Nanobody recognition of an Arm DNA-binding domain

The target was an Arm DNA-binding domain-containing protein from Pseudomonadota, possibly represented here by a single domain.

Target sequence: MLNDAKLRGAKPRDKAYKLTDSHRLYLEVKPSGGKLWRWNYSYDGKQKSMNFGIYPMVSLLDARTKRDEAYAVLC

The binder was a nanobody of 124 residues, numbered sequentially along the chain rather than by an antibody convention.

Starting binder sequence: QVQLVESGGGLVQPGGSLRLSCAASGFTFSDYNIGWFRQDPGKEREFVAALLQIAGLPAYADSVKGRFTISRDNAKNTLYLQMNNPKPEDTAVYYCARGHPFSVGLKRESYAYWGQGTQVTVSS

Structure prediction before any mutation:
């Protein structure tokens, strides 16, 4: 589970890395320092992903809301 | 520049059919929710149908399920609404709309760009 302190404190590394929340939502931290919300899902046997926007413009609450809406669409 | 231009509206008999088109430019179809809304004078725009960014899935308002079909032609950058068995209550101005970046929802507020609309009139 993520919180705002973890999100703000995440520093860039040499390679992109993930900070995982729950239900396949994560924040991708790029080497540039960019923090992008991503959501992974499966459809018709294929793995797919969506971008939900950039932290902090898209908050943790906003990203979780988008995840819940996206999951409902798949169901 | 994002542009959405609707066409194909007109008068149709109940039980007939009509196909609306939305010529789109300035964006990649698969990167956004794109769909149709309709509006009666003095009322809010009502969701009709959309093709979702999530897996390209269609979504329909309950009032049109089984009668209307949304589709797209990526080669022509065109969105379609096939209106089968229209009813007098389907009379409205129909708008093509594209979602905000990263938007997931189907609500009117989730859409950033709108066409000028095309009138559909179903005779009573």
């Amino acid at each position: 589970m993520l919180n705002d302190a973890k999100l703000r404190g995440a520093k860039p590394r040499d390679k992109a890395y993930k900070l995982t929340d729950s239900h396949r939502l994560y924040l991708e931290v790029k080497p540039s320092g960019g923090k992008l919300w991503r959501w992974n899902y499966s459809y018709d046997g294929k793995q797919k992903s969506m971008n939900f926007g950039i932290y902090p413009m898209v908050s943790l609450l906003d990203a979780r809301t988008k995840r819940d809406e996206a999951y409902a669409v798949l169901c | 520049q994002v542009q959405l231009v609707e066409s194909g509206g007109g008068l149709v008999q109940p039980g007939g059919s009509l196909r609306l088109s939305c010529a789109a430019s300035g964006f990649t179809f698969s990167d956004y929710n794109i769909g149709w809304f309709r509006q009666d004078p003095g009322k809010e725009r009502e969701f009709v149908a959309a093709l979702l960014q999530i897996a390209g899935l269609p979504a329909y308002a309950d009032s049109v399920k089984g009668r209307f079909t949304i589709s797209r032609d990526n080669a022509k950058n065109t969105l379609y609404l096939q209106m089968n068995n229209p009813k007098p209550e389907d009379t409205a101005v129909y708008y093509c709309a594209r979602g905000h970046p990263f938007s997931v929802g189907l609500k009117r507020e989730s859409y950033a760009y709108w066409g000028q609309g095309t009138q559909v009139t179903v005779s009573s």

The site on the target joined strand residues (Trp39, Tyr41, Tyr43 and Met50 to Gly53) with helical ones (Lys66, Glu69, Ala70, Val73 and Leu74). The binder met it through two loops, with Leu52, Gln53, Ile54, Ala55 and Leu57 from CDR2, and Phe102 and Val104 from CDR3. Every structure, gain, loss and tie described here was computed, not measured. Each step edited the current lead, initially the starting binder, and was judged against it.

The first step made Ser103Val in CDR3, and predicted binding held steady. Serine had grazed target Lys66, and valine brushed both Lys66 and Met50. Elsewhere, binder Leu52 lost target Val73, and binder Val104 lost Phe52 and Lys66, without evident cost. The edit was not kept.

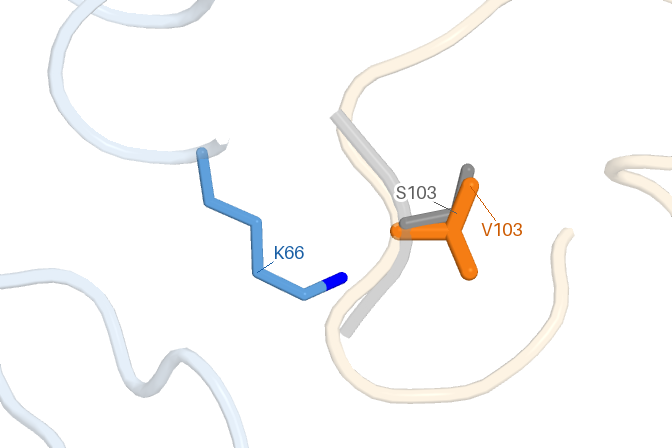
Ser103Val beside target Lys66, with the old side chain in gray, the new one in orange and target residues in blue. The close-ups each come from a single predicted structure, whose polar contacts are dashed; the text follows the consensus of the predictions, so the two can differ.

Introducing Val104Asn lowered predicted binding sharply. Valine had nestled among target Phe52, Lys66, Glu69 and Ala70, whereas the variant could not be placed reliably. A polar amide probably suited this niche poorly, since even lysine and glutamate offer nonpolar surface along their stems. Valine stayed.

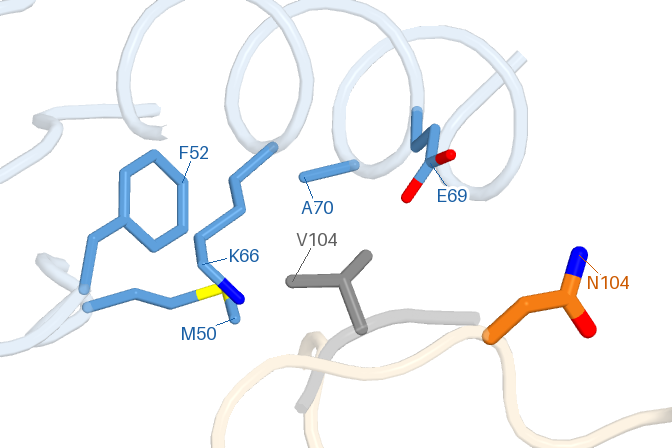
Val104Asn with target Met50, Phe52, Lys66, Glu69 and Ala70.

With Gly105Ser in CDR3, modelled binding held. Glycine and serine each made only glancing contact with target Glu69, so a small side chain seemed to be tolerated while adding nothing. The current lead was unchanged.

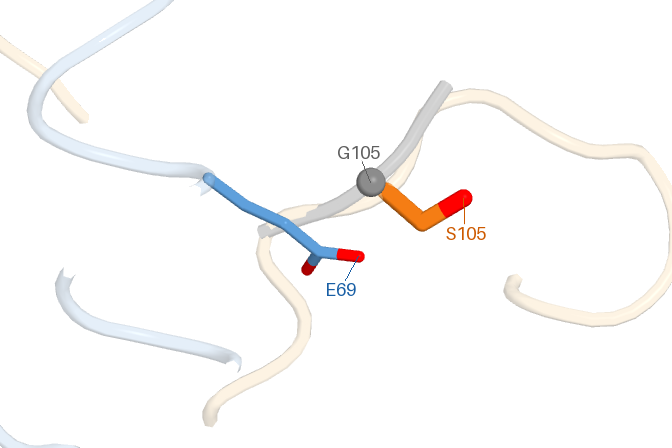
Gly105Ser beside target Glu69.

Following Leu52Lys, Ile54Phe, Ala55Val and Phe102Trp together, predicted affinity decreased greatly. Binder Leu52 had rested on target Val73, and Ile54 had filled a hydrophobic pocket lined by Tyr41, Met50, Ala70, Val73 and Leu74. Binder Ala55 had formed a backbone hydrogen bond to target Tyr41, and Phe102 had covered Asn51 to Gly53. The variant had no dependable pose. Added bulk or charge may have been responsible, but no single edit could be blamed, and all were dropped.

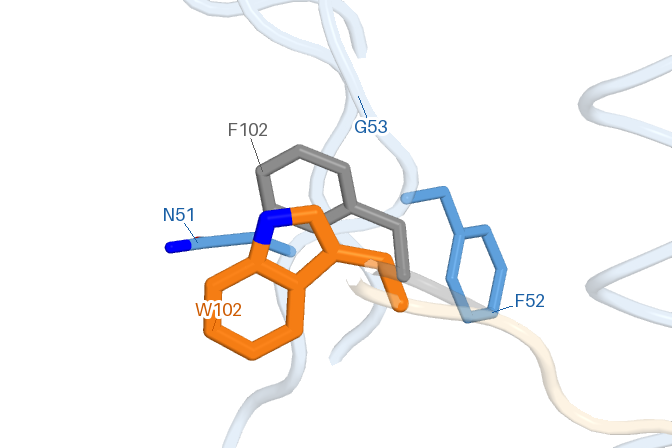
Phe102Trp with target Asn51, Phe52 and Gly53, the variant laid onto the earlier design's pose.

Ile54Tyr left the binder's modelled hold on the target looser. Instead of occupying isoleucine's pocket, tyrosine lay against target Asn51 and hydrogen-bonded to it, and the pose shifted. Binder Leu52, Gln53 and Leu57 found new contacts, but Ala55 lost both its bond to target Tyr41 and its contact with Tyr43. The hydroxyl-bearing ring apparently did not fit the pocket, and the edit was discarded.

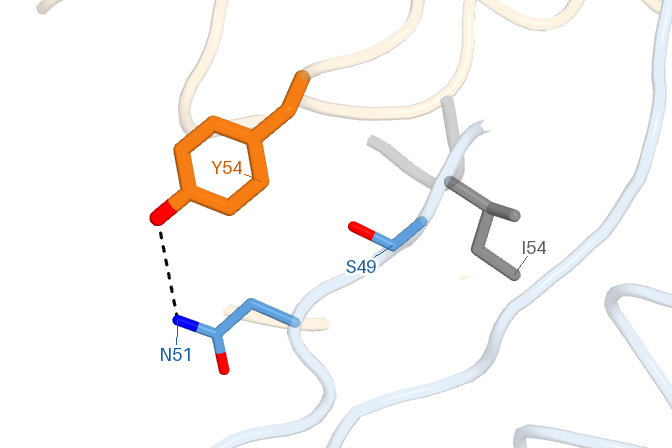
Ile54Tyr with target Ser49 and Asn51, the old binder laid onto the new pose.

The predicted affinity conferred by Phe29Leu in CDR1 and Pro58Arg in CDR2 exceeded that of the current lead. Neither position touched the target consistently before or after. Binder Leu52 and Ile54 even drew away from target Val73, and Gln53 from Met50, so the contacts did not explain the gain. Both edits were carried forward.

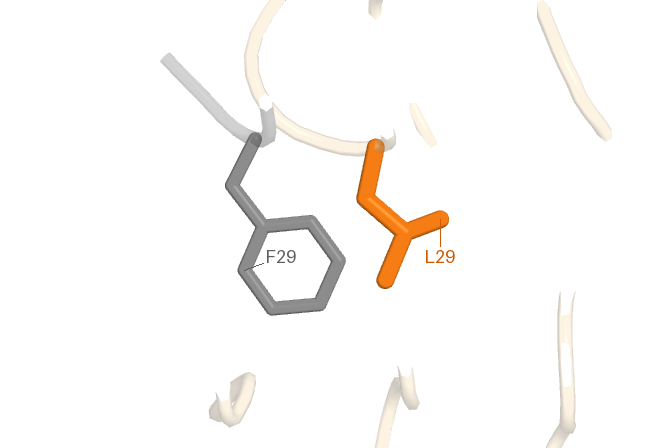
Phe29Leu, with no target residue close enough to be drawn.

The next step made Gly105Arg, and predicted binding deteriorated. Where glycine had skimmed target Glu69, arginine leaned on it and formed a salt bridge, while binder Val104 lost Phe52 and Lys66. An exposed salt bridge often gains little over hydration, and the long side chain may have disturbed the loop, although Val104 had lost those contacts harmlessly with Ser103Val. Glycine was retained.

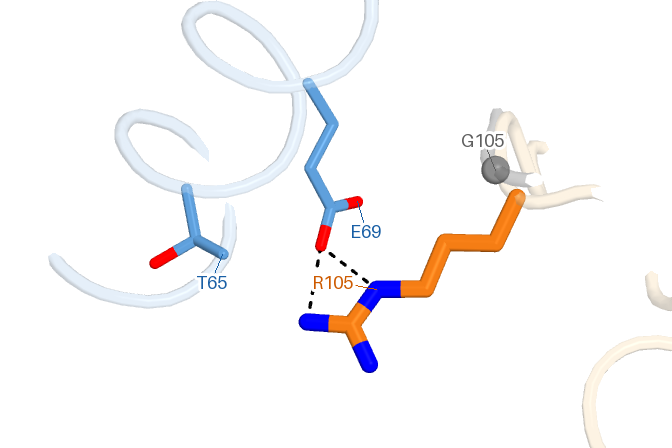
Gly105Arg with target Thr65 and Glu69.

Introducing Phe102Asn and Val104Gln lowered the expected affinity. Asparagine kept target Asn51 and Phe52 but lost Gly53 and the backbone hydrogen bond to Lys66. Of valine's partners, glutamine kept only Glu69. Binder Ile54, Leu57 and Leu106 gained contact with target Val73, which seemingly could not offset two hydrophobic side chains turning polar. Neither edit was kept.

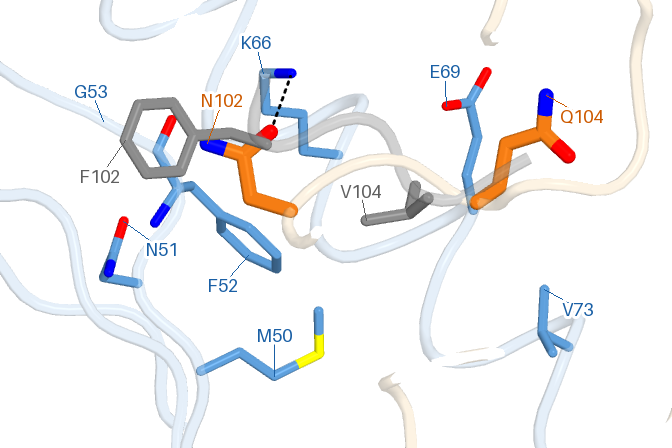
Phe102Asn and Val104Gln with target Met50 to Gly53, Lys66, Glu69 and Val73.

With Ile54Leu, predicted binding improved. In the current lead, isoleucine had touched target Trp39, Tyr41, Met50, Ala70 and Leu74. Leucine gave up Trp39, reached Val73 and kept the rest. The two side chains are equal in size and similarly nonpolar, so branching farther from the backbone probably matched the pocket's shape better. This variant became the current lead.

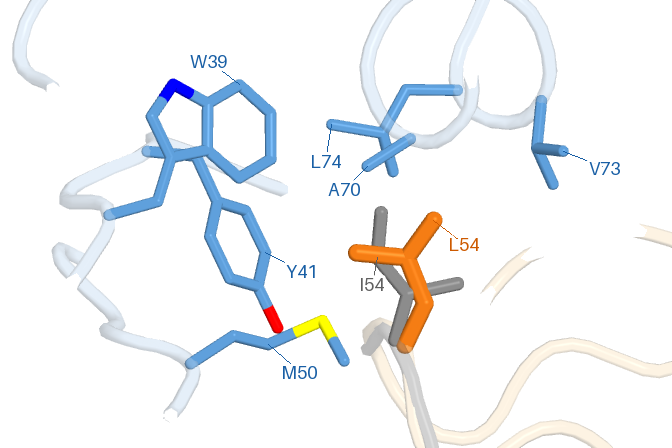
Ile54Leu with target Trp39, Tyr41, Met50, Ala70, Val73 and Leu74.

Following Gly105Arg, now made alongside Leu54, computed affinity decreased. Arginine again turned a faint contact with target Glu69 into a salt bridge, and binder Val104 again lost Phe52 and Lys66. The repetition suggested that charge pairing from this position did not repay its cost, and the edit was set aside.

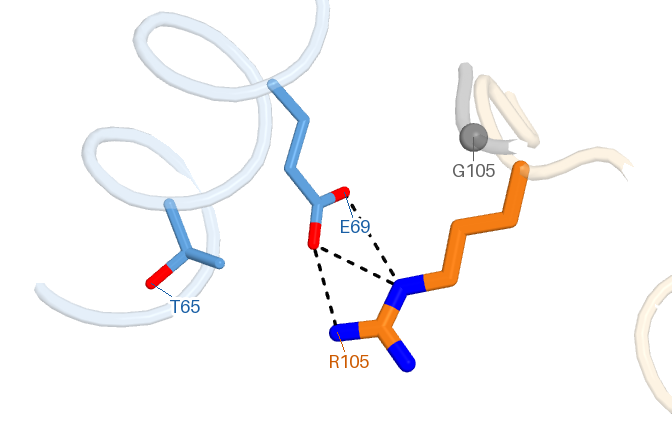
Gly105Arg with target Thr65 and Glu69.

Leu52Val with Leu54Met left the modelled hold much looser. Valine grazed target Val73 as leucine had, and methionine touched the same pocket residues as Leu54. Binder Leu106 gained target Val73, while Val104 lost Phe52 and Lys66. Methionine's flexibility may have carried a cost, but these modest changes did not account for so large a decline. Both leucines stayed.

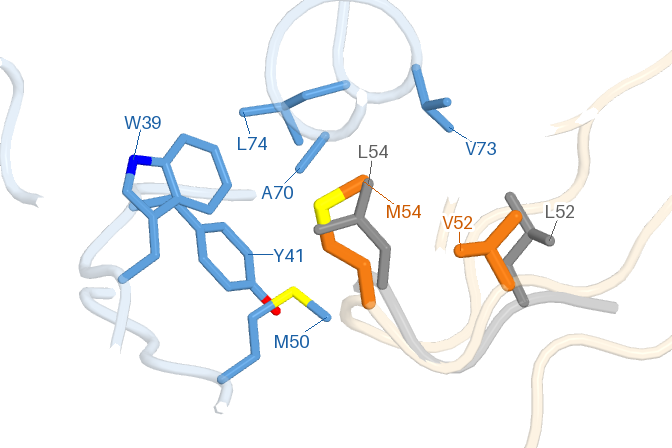
Leu54Met and Leu52Val with target Trp39, Tyr41, Met50, Ala70, Val73 and Leu74.

The predicted affinity conferred by Ala55Met and Val104Gln trailed far behind that of the current lead. Alanine had sat against target Tyr41 and Tyr43, and valine in its niche, which now included Met50. No trustworthy pose emerged for the variant. Crowding at the tyrosines or polarity in the niche could each have contributed, and both edits were dropped.

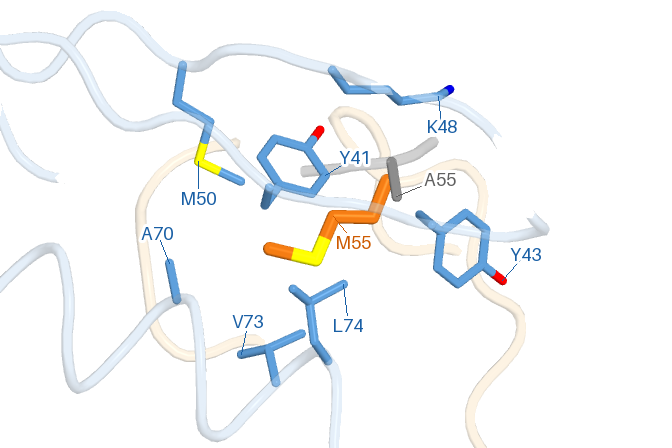
Ala55Met with target Tyr41, Tyr43, Lys48, Met50, Ala70, Val73 and Leu74.

Another step made Tyr111Phe in CDR3, and predicted binding held steady. Neither ring had lasting contact with the target, which was consistent with the hydroxyl being dispensable. The current lead was unchanged.

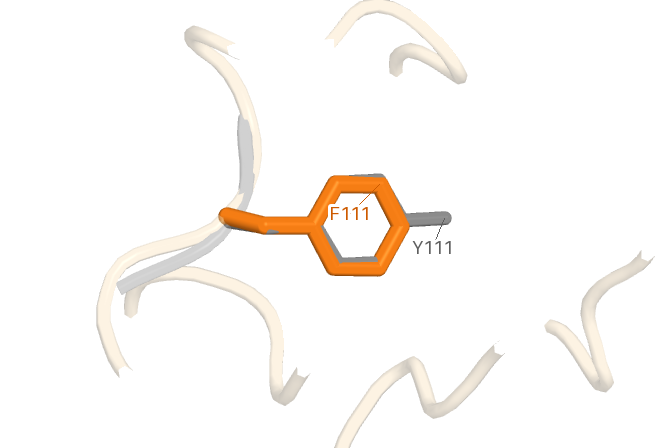
Tyr111Phe, with no target residue close enough to be drawn.

Introducing Val104Tyr lowered modelled binding steeply. Tyrosine kept target Met50 and Phe52 and hydrogen-bonded to the backbone of Asn51, but lost valine's contacts with helical Lys66, Glu69 and Ala70. The ring was probably too large to sit between strand and helix. Valine remained.

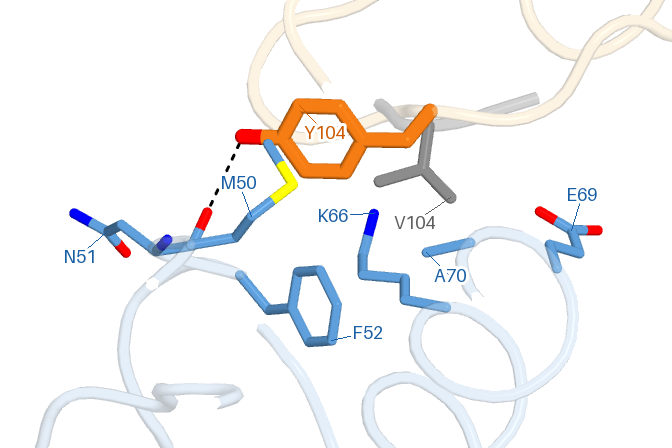
Val104Tyr with target Met50, Asn51, Phe52, Lys66, Glu69 and Ala70.

With Leu52Tyr, Phe102Met, Ser103Tyr and Val104Phe, predicted binding worsened greatly. The edits put rings at two peripheral positions, near target Val73 and Lys66, removed the ring over Asn51 to Gly53, and enlarged the residue in valine's niche. The resulting pose was too uncertain to interpret. Excess bulk at binder position 104 would have agreed with Val104Tyr, but was not isolated here. None was kept.

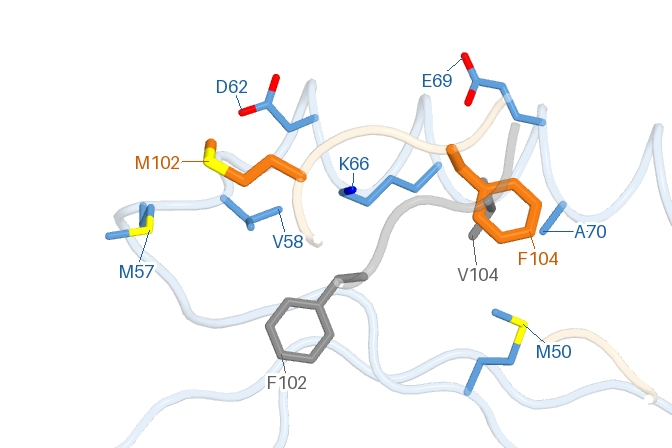
Val104Phe and Phe102Met with target Met50, Met57, Val58, Asp62, Lys66, Glu69 and Ala70.

Following Phe102Leu, predicted affinity decreased. Leucine preserved the contacts with target Asn51 and Phe52 and the backbone bond to Lys66, but fell short of Gly53. Glycine leaves the backbone exposed, and a flat ring presumably covered it better than a branched chain could. The edit was discarded.

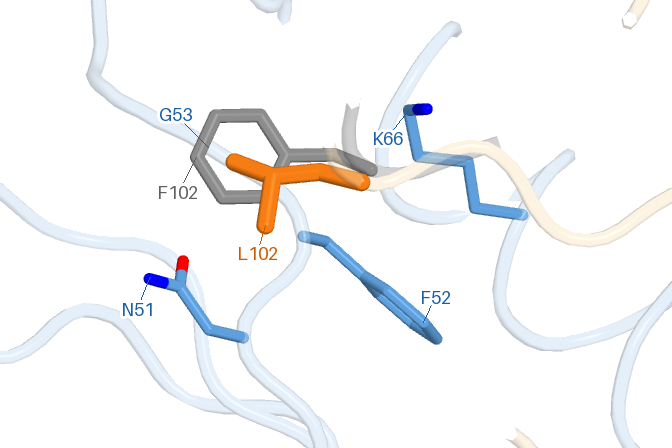
Phe102Leu with target Asn51, Phe52, Gly53 and Lys66.

Phe102Tyr left the modelled hold about as it was. Tyrosine reproduced phenylalanine's contacts, including target Gly53 and the backbone bond to Lys66, which suggested that the ring mattered and the hydroxyl did not. Phenylalanine was retained.

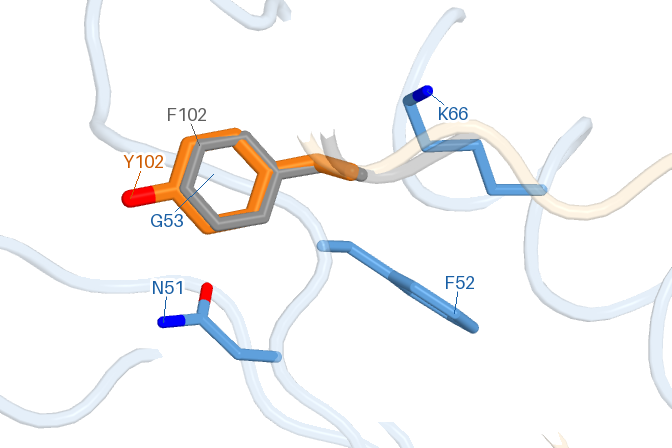
Phe102Tyr with target Asn51, Phe52, Gly53 and Lys66.

The predicted affinity conferred by Gln53Val, Gly99Ala, Ser110Tyr and Tyr111Phe exceeded that of the current lead. None of the replaced residues had been in steady contact with the target. Now Val53 in CDR2 lay against target Met50, a natural nonpolar pairing, and Tyr110 in CDR3 rested on Glu69 and hydrogen-bonded to it. Ala99 and Phe111 stayed clear of the target. The new contacts were a plausible source of the gain, and Tyr111Phe had been neutral alone, but no single edit could be credited. All four were carried forward.

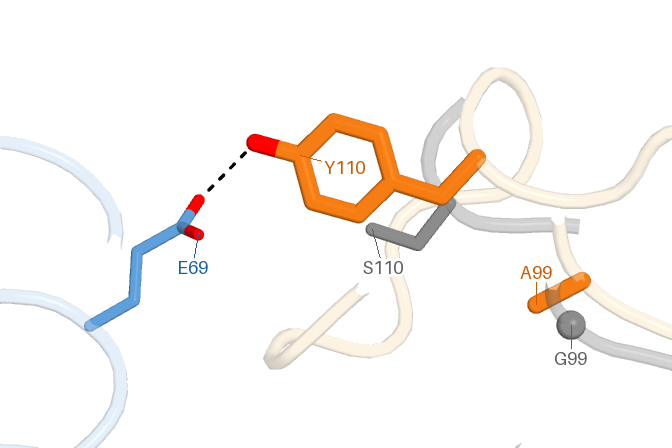
Ser110Tyr and Gly99Ala, with target Glu69.

A further step made Leu52Phe, Leu54Asp, Phe102Pro and Tyr110Trp, and predicted binding deteriorated severely. The variant had no reliable pose. Beyond enlarging the residue near target Val73, the edits placed a charge at the hydrophobic pocket, removed the ring over Gly53 and took away the hydroxyl available to Glu69. Any of these could have been costly, and none was adopted.

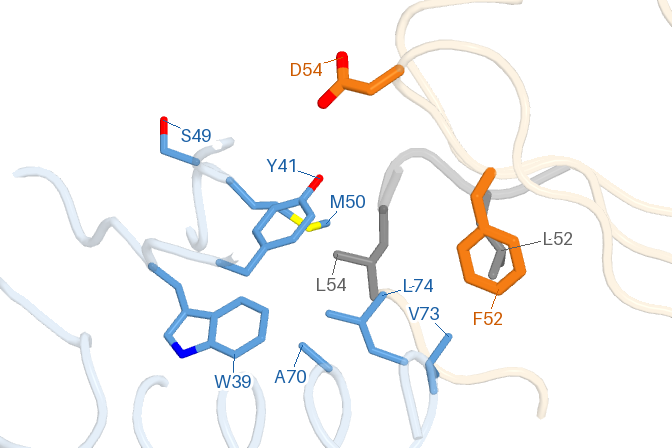
Leu54Asp and Leu52Phe with target Trp39, Tyr41, Ser49, Met50, Ala70, Val73 and Leu74, the variant laid onto the earlier design's pose.

The best design carried Phe29Leu, Gln53Val, Ile54Leu, Pro58Arg, Gly99Ala, Ser110Tyr and Tyr111Phe. It was predicted to bind far better than the starting binder, and its interface was modelled with confidence.

Final binder sequence: QVQLVESGGGLVQPGGSLRLSCAASGFTLSDYNIGWFRQDPGKEREFVAALLVLAGLRAYADSVKGRFTISRDNAKNTLYLQMNNPKPEDTAVYYCARAHPFSVGLKREYFAYWGQGTQVTVSS

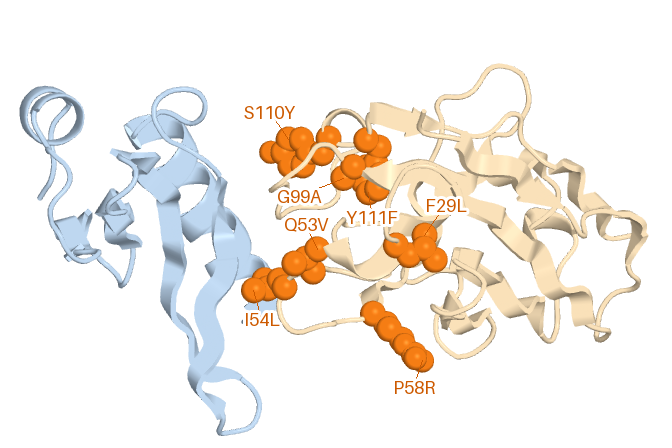
The whole final complex, with the target in pale blue, the binder in pale orange and the side chains that differ from the start as orange spheres.

For this target, the predictions favored well-fitted nonpolar side chains at three binder positions. These were leucine at 54 in the pocket around target Tyr41, Met50 and Leu74, phenylalanine or tyrosine at 102 across Asn51 to Gly53, and compact valine at 104 between Phe52 and the helix. Binder Ala55 and Leu57 supported them at the target's tyrosines, as did backbone hydrogen bonds to Tyr41 and Lys66. Binder Val53 against Met50 and Tyr110 against Glu69 were favored as part of a group, and Leu29 and Arg58 as a pair without clear explanation. The predictions disfavored tyrosine at 54, polar or bulky residues at 104, loss of the ring at 102, and arginine at 105, where a small residue sufficed. A new hydrogen bond or salt bridge did not rescue predicted binding when the nonpolar packing suffered.